The target, a DUF3299 domain-containing protein from Chitinophagaceae: MNKFILLVSCLGVLQSFVLQNEVLPVSWDTLQDVPFREAFVKEIGGYMLFPNFTPALKKLDGKIVRIEGYVVPFDKTGAKIALSANSYAACFFCGKAGPASVMTINLKVPNTKYRTDQYRSFKGKLRLNEKDVNEFYYILEGAEQVKQ

The starting binder, a nanobody: EVQLVESGGGLVQAGDSLRLSCTASGRTDSIIFFAWFRQAPGKEREFVSVILSTGRPIDYADSVRGRFSISADSAKNTVYLQMNSLKPEDTAVYYCAVSTRLGGFNPDRPSSYDHWGQGTQVTVSS

This is the structural model for those sequences.
Amino acid sequence: MNKFILLVSCLGVLQSFVLQNEVLPVSWDTLQDVPFREAFVKEIGGYMLFPNFTPALKKLDGKIVRIEGYVVPFDKTGAKIALSANSYAACFFCGKAGPASVMTINLKVPNTKYRTDQYRSFKGKLRLNEKDVNEFYYILEGAEQVKQ
Amino acid sequence: EVQLVESGGGLVQAGDSLRLSCTASGRTDSIIFFAWFRQAPGKEREFVSVILSTGRPIDYADSVRGRFSISADSAKNTVYLQMNSLKPEDTAVYYCAVSTRLGGFNPDRPSSYDHWGQGTQVTVSS
Repeated sequence: MNKFILLVSCLGVLQSFVLQNEVLPVSWDTLQDVPFREAFVKEIGGYMLFPNFTPALKKLDGKIVRIEGYVVPFDKTGAKIALSANSYAACFFCGKAGPASVMTINLKVPNTKYRTDQYRSFKGKLRLNEKDVNEFYYILEGAEQVKQ
Repeated sequence: EVQLVESGGGLVQAGDSLRLSCTASGRTDSIIFFAWFRQAPGKEREFVSVILSTGRPIDYADSVRGRFSISADSAKNTVYLQMNSLKPEDTAVYYCAVSTRLGGFNPDRPSSYDHWGQGTQVTVSS
């Protein structure tokens, strides 16, 4: 076998391996591009907004992604934090931004040292939530901080 | 199950200060938000202030901004409302509330909160 054929074969294997292990960068522009419907929820006694996830968003479900944003600690144990498209003064918690502008980061290793408005990047498995009224629309599972 | 006990209400003069406390017990690890609401005679329950259970204040009603301060002692599962420069229109029953839910949260709406205290009376005389 000549060296040219071996080189082409190695490049093909490397390209397949890279595609299988790729961490997909995801933006808040992508996540916020979601239509809503309003529905009454008996257990809360009120109306809530539910996401009608698009096919583009559904393709991200279960993928390893990377996203950056502003940290908002809300869990005393340090197992979870919120990640926001907006700084705290302009975020979902203050009623200044919609429900698709925030996600839960379920940390692989609990950490109580995060502070509000730190700008950080995380990777993890993206989960879309269209049904559970107790969670945000987006959850990052097994998440760890990565370099921006 | 979460239970809430408010304390610190009373009768004060206009311009005085008062500090309310609310202590949570039960399944307190599920609490995400603490809030204060108040209800004056013949009026609907109105939002006063809200804080993350981790101790970061979120918002205040415009009528109290700059006079009232919300804070928390996360280790004691206790939230406080420091009320300064009290006015007769601050007279109300003050309620502590919590939310254990992230979805659909609106701090101004009583329906966002799934547990409530019995309330504590604050009366401000002129």

The site was mostly loops, with aromatic target residues F74, Y88, F93 and F136 among polar ones such as K76, T116 and N134. The binder's CDR1 met F74 and F93, CDR2 lay against P73 to K76, Y88 and F93, and CDR3 ran along V133 to F136. Numbering is sequential along each chain and follows no antibody scheme. All structures and binding outcomes here were computed, not measured.

## Design 1: T54I

For the T54I variant, the interface was predicted to bind worse. In CDR2, threonine had hydrogen-bonded to the backbone of target P73 and rested against F74, D75 and K76. Isoleucine touched only P73 and F74, and the bond from binder N77 to target K76 also disappeared. These losses probably outweighed new contacts elsewhere.

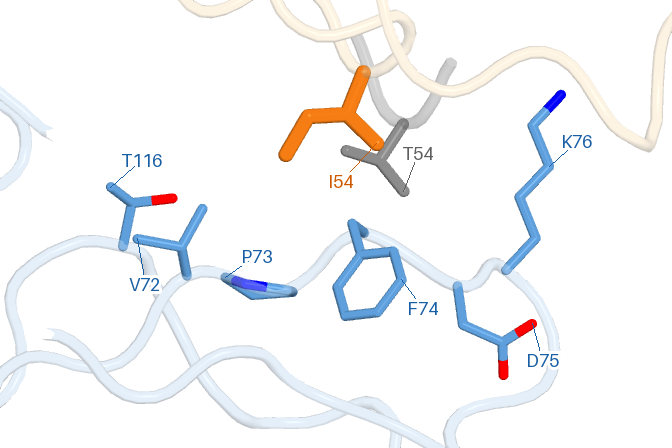
T54I, with the old side chain gray, the new one orange and target residues, including P73 to K76, blue. In every panel, a dashed line is a polar contact in that particular model; a bond that most other predictions lack is treated as absent in the text.

## Design 2: L102N

With L102N, the modelled complex seemed far more loosely bound. This CDR3 leucine had nestled against target F74, E135 and F136, its backbone bonded to that of N134. Asparagine gave no reliable pose, plausibly because a small polar amide suits those aromatic rings poorly.

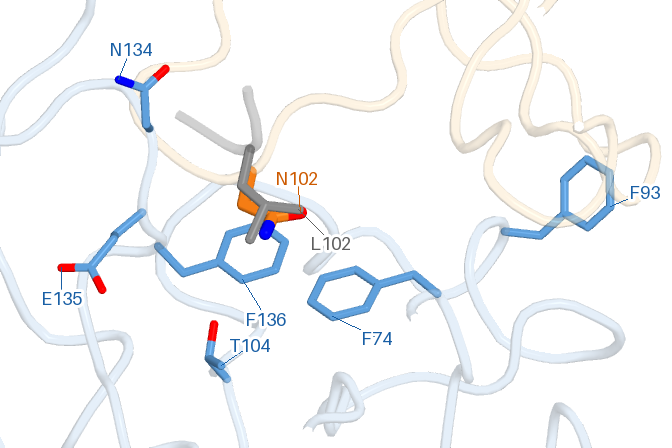
L102N beside target F74, N134, E135 and F136.

## Design 3: L102Q

As I read the prediction, L102Q was a large loss for binding. Glutamine reaches farther than asparagine, yet the binder again could not be placed with confidence. Length apparently could not replace leucine's hydrophobic surface against target F74 and F136.

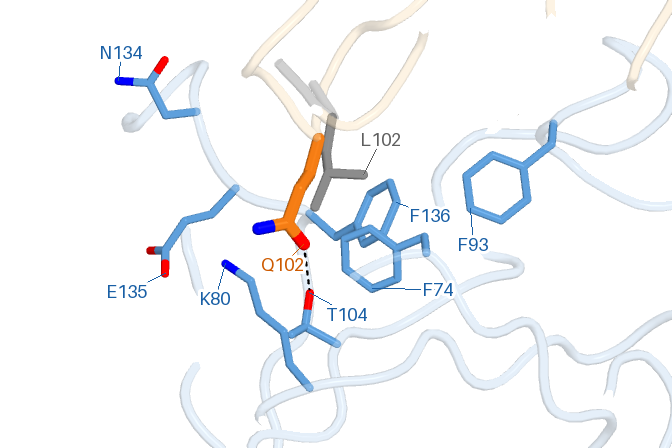
L102Q near target F74, F93 and F136.

## Design 4: CDR2 and CDR3

The binder was altered by T54S + P57L + G103F + P107D, and its predicted grip loosened greatly. Previously, binder T54, P57 and G103 had hydrogen-bonded to target P73, Y88 and V133 respectively, while P107 grazed F93. No dependable pose emerged, and the damage could not be assigned to any one substitution.

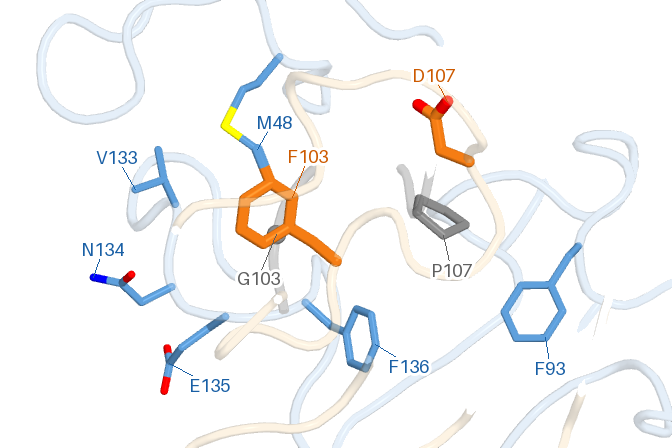
G103F + P107D with target M48, F93 and V133 to F136.

## Design 5: N106S

For N106S, the computed verdict was beneficial, making this the best design so far. Neither asparagine nor serine at this CDR3 position touched the target consistently, so the contacts did not explain the gain.

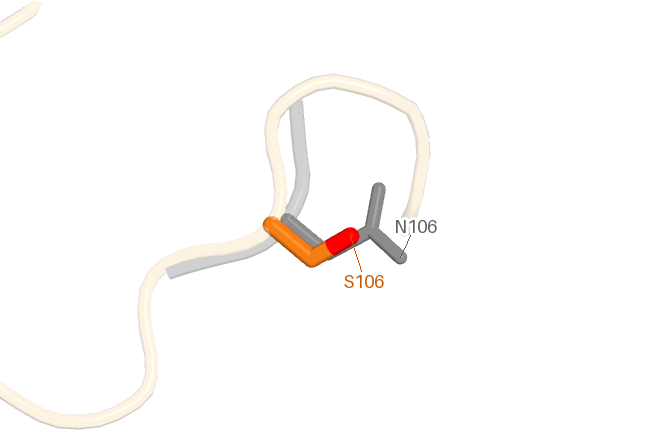
N106S, with no target residue near enough to draw.

## Design 6: P107F

The P107F variant was one to drop, predicted to bind worse. Proline in CDR3 had only brushed target F93, whereas phenylalanine pressed against it. Pairing aromatic rings is often favorable, so the added contact did not account for the loss.

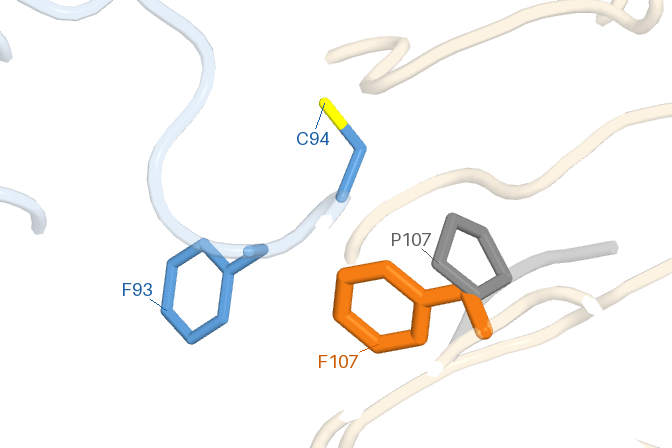
P107F next to target F93 and C94.

## Design 7: L102H

For the L102H variant, the interface was predicted to bind far worse. Leucine's fit against target F74 and F136 gave way to an uncertain pose. A polar ring had now fared like both amides, suggesting that this spot needed a nonpolar side chain.

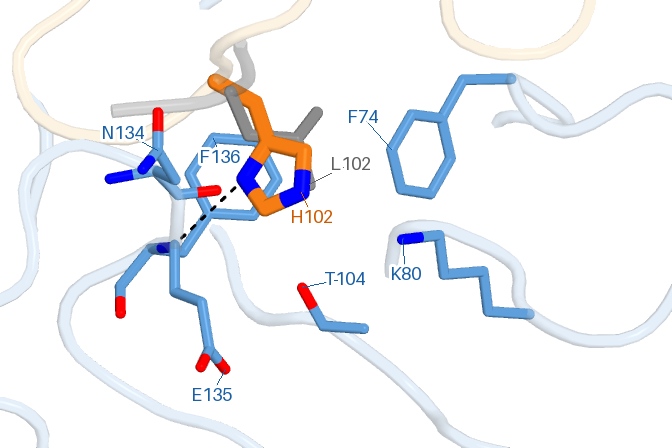
L102H among target F74, N134, E135 and F136.

## Design 8: Along CDR2

With T54I + R56D + I58M, the modelled complex seemed more tightly bound, and all three were carried forward. Binder I54 gave up the hydrogen bond to target P73 but lay against P73, F74 and K76. D56 kept arginine's interactions with target Y88 and now hydrogen-bonded to T116, while M58 held target F93 and let go of C94. Since T54I alone had hurt, its companions may have compensated, perhaps through the carboxylate's new bond, but neither was tested separately.

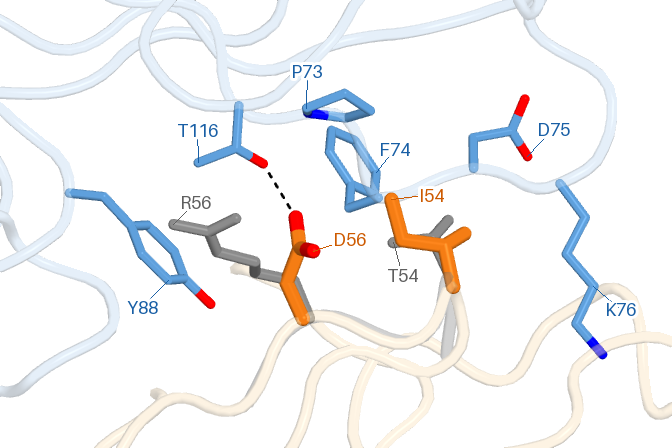
T54I + R56D with target P73 to K76, Y88 and T116.

## Design 9: P107F revisited

As I saw it, P107F on the new background was a predicted gain for binding, and it was kept. Proline had skimmed target F93, C94 and G95; phenylalanine engaged both F92 and F93, and binder L52 recovered a contact with F93 lost in design 8. The same substitution had earlier reached only F93, so the remodelled CDR2 may have let the ring seat better.

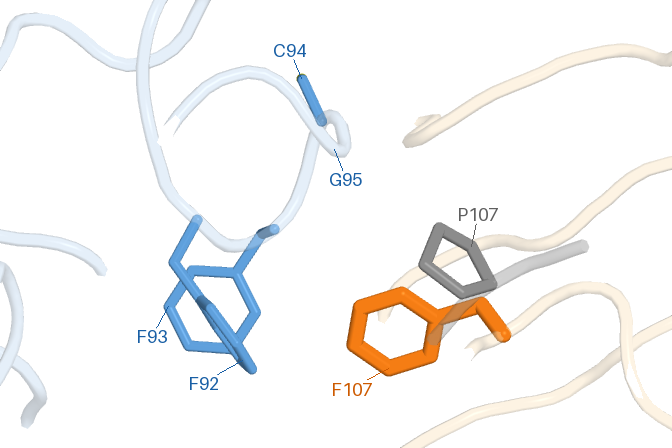
P107F alongside target F92 to G95.

## Design 10: Across the three CDRs

The substitutions F33L + L52G + G104L greatly loosened the binder's predicted grip. Binder F33 and L52 had both leaned on target F93, and L52 on Y88 too; their smaller replacements made no lasting contact. L104 reached target M48, but the pose shifted and binder I54 left F74. Uncovering the target's aromatic rings probably cost more than the new contact returned.

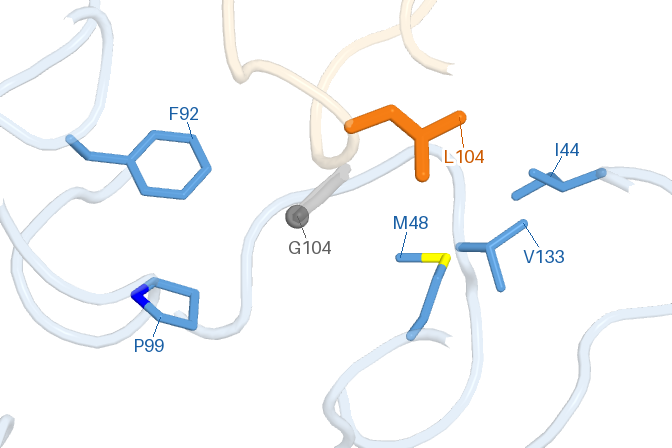
G104L near target M48, F92 and P99.

## Design 11: D29S

On D29S, the computed verdict was strongly detrimental. Neither residue at this CDR1 position held a steady contact, yet the binder moved, parting its I32 from target F74 and its L52 from Y88. Aspartate may have supported the loop's shape, although direct contacts offered no explanation.

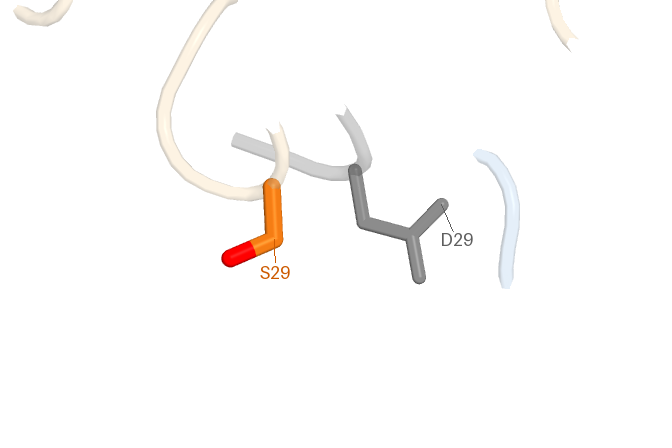
D29S, with no target residue within drawing distance.

## Design 12: CDR1 and CDR2

The I32V + F33L + D59V variant was a discard, expected to bind far worse. Binder I32 had rested on target F74 and F33 on F93, with D59 just reaching C94. No trustworthy pose remained. F33L had now appeared in two large losses, which was suggestive, but it was never isolated.

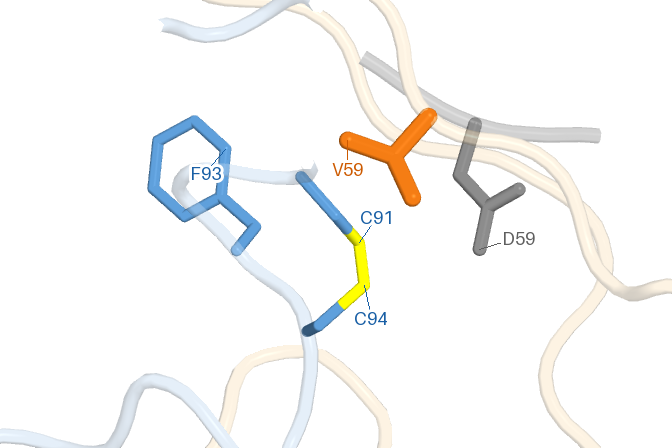
D59V beside target C91, F93 and C94.

## Design 13: Positions 54, 58, 101 and 103

For I54T + M58L + R101L + G103A, the interface was predicted to bind much worse. Binder position 54 lost target P73, position 58 traded F93 for Y88, and position 101 traded N134 for I44, while A103 settled against V133. Binder L52 also lost target F93, and F107 lost F92. Thinner coverage of those phenylalanines was a plausible cause.

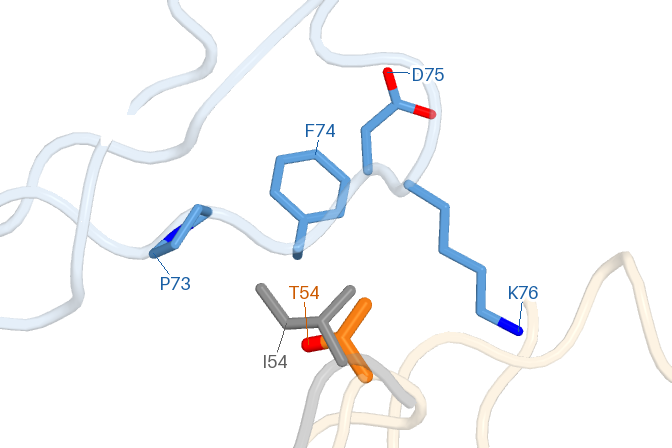
I54T against target P73 to K76.

## Design 14: Along CDR3

With T100S + G103Y + S112G + D114Q, the modelled complex seemed more tightly bound, and this became the best design so far. Glycine 103 had made only glancing contacts, whereas tyrosine spread across target M48, F92, P99, E135, F136 and Y137, a largely hydrophobic surface suited to a broad ring. Binder R101 gained a hydrogen bond to target N134, and L102 reached F93. The other substituted positions made no steady target contact, leaving tyrosine the likeliest contributor, though an unproven one.

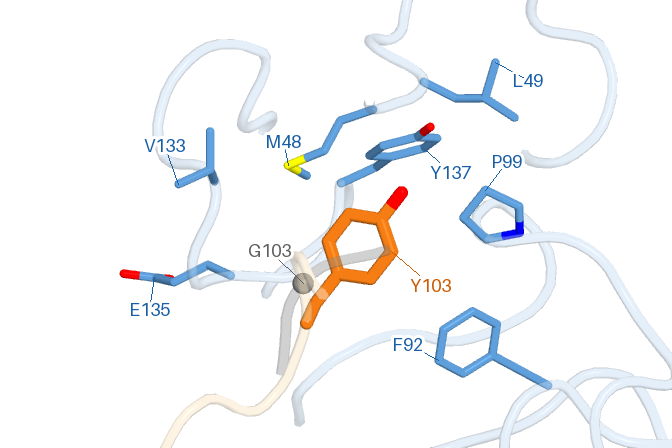
G103Y amid target M48, F92, P99, E135 and Y137.

## Design 15: I54V

To my eye, I54V was a non-event for predicted binding, so isoleucine stayed. Valine preserved the contacts with target P73 and F74 and added K76. Either branched hydrophobic residue apparently sufficed in this version of CDR2.

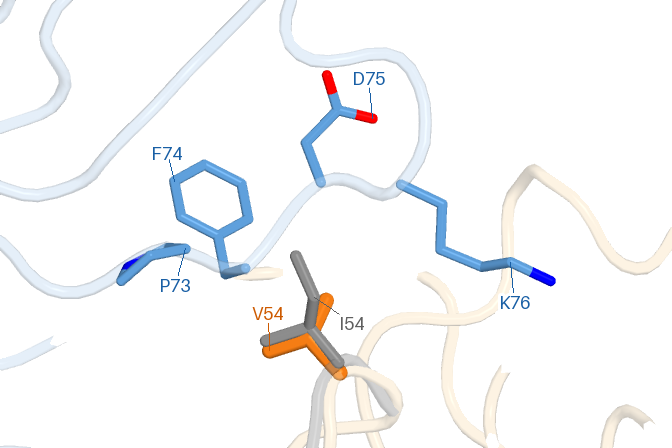
I54V next to target P73 to K76.

## Design 16: P57V

The binder was altered by P57V, which loosened its predicted grip sharply. Proline's backbone had hydrogen-bonded to target Y88; valine instead touched F93 and T116. Binder D56 also lost its backbone bond to Y88, and L52 came away from Y88 and F93. Proline's rigid ring had probably held CDR2 in shape.

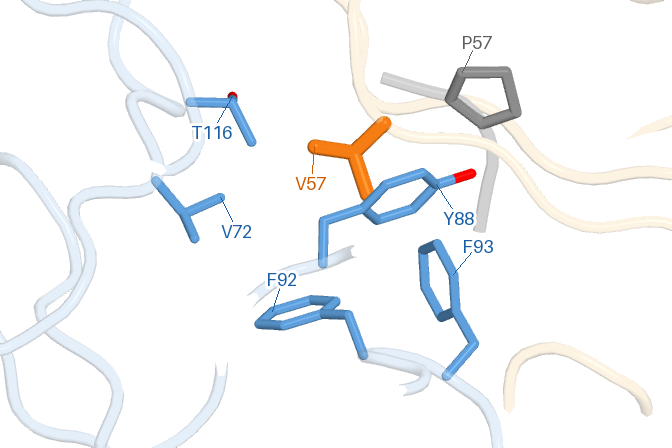
P57V with target Y88, F93 and T116.

## The resulting binder

Design 14 was the best overall, carrying T54I + R56D + I58M + T100S + G103Y + N106S + P107F + S112G + D114Q. It was predicted to bind far better than the start, with a confidently modelled interface.

Its sequence: EVQLVESGGGLVQAGDSLRLSCTASGRTDSIIFFAWFRQAPGKEREFVSVILSIGDPMDYADSVRGRFSISADSAKNTVYLQMNSLKPEDTAVYYCAVSSRLYGFSFDRPSGYQHWGQGTQVTVSS

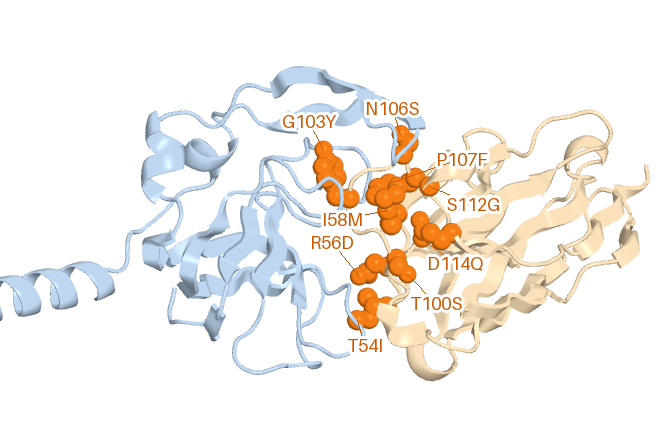
The final complex, with the target pale blue, the binder pale orange and side chains that differ from the start as orange spheres.

## What this target wants

The predictions favored hydrophobic cover for the target's aromatic rings: binder I32 and isoleucine or valine at 54 on F74; F33, L52 and M58 on F93; L102 against F74, F93 and F136; and Y103 on the patch around M48, F92 and Y137. Hydrogen bonds completed the interface, from the binder's D56 and P57 backbones to target Y88, from D56 to T116, from R101 to N134, and from framework S74 and N77 to K76.

They disfavored polar residues at binder position 102, the substitutions P57V and D29S, and combinations that shrank F33 or L52. Context also mattered: I54 was accepted only alongside D56 and M58, and F107, though not among the main final contacts, helped only once that CDR2 was in place.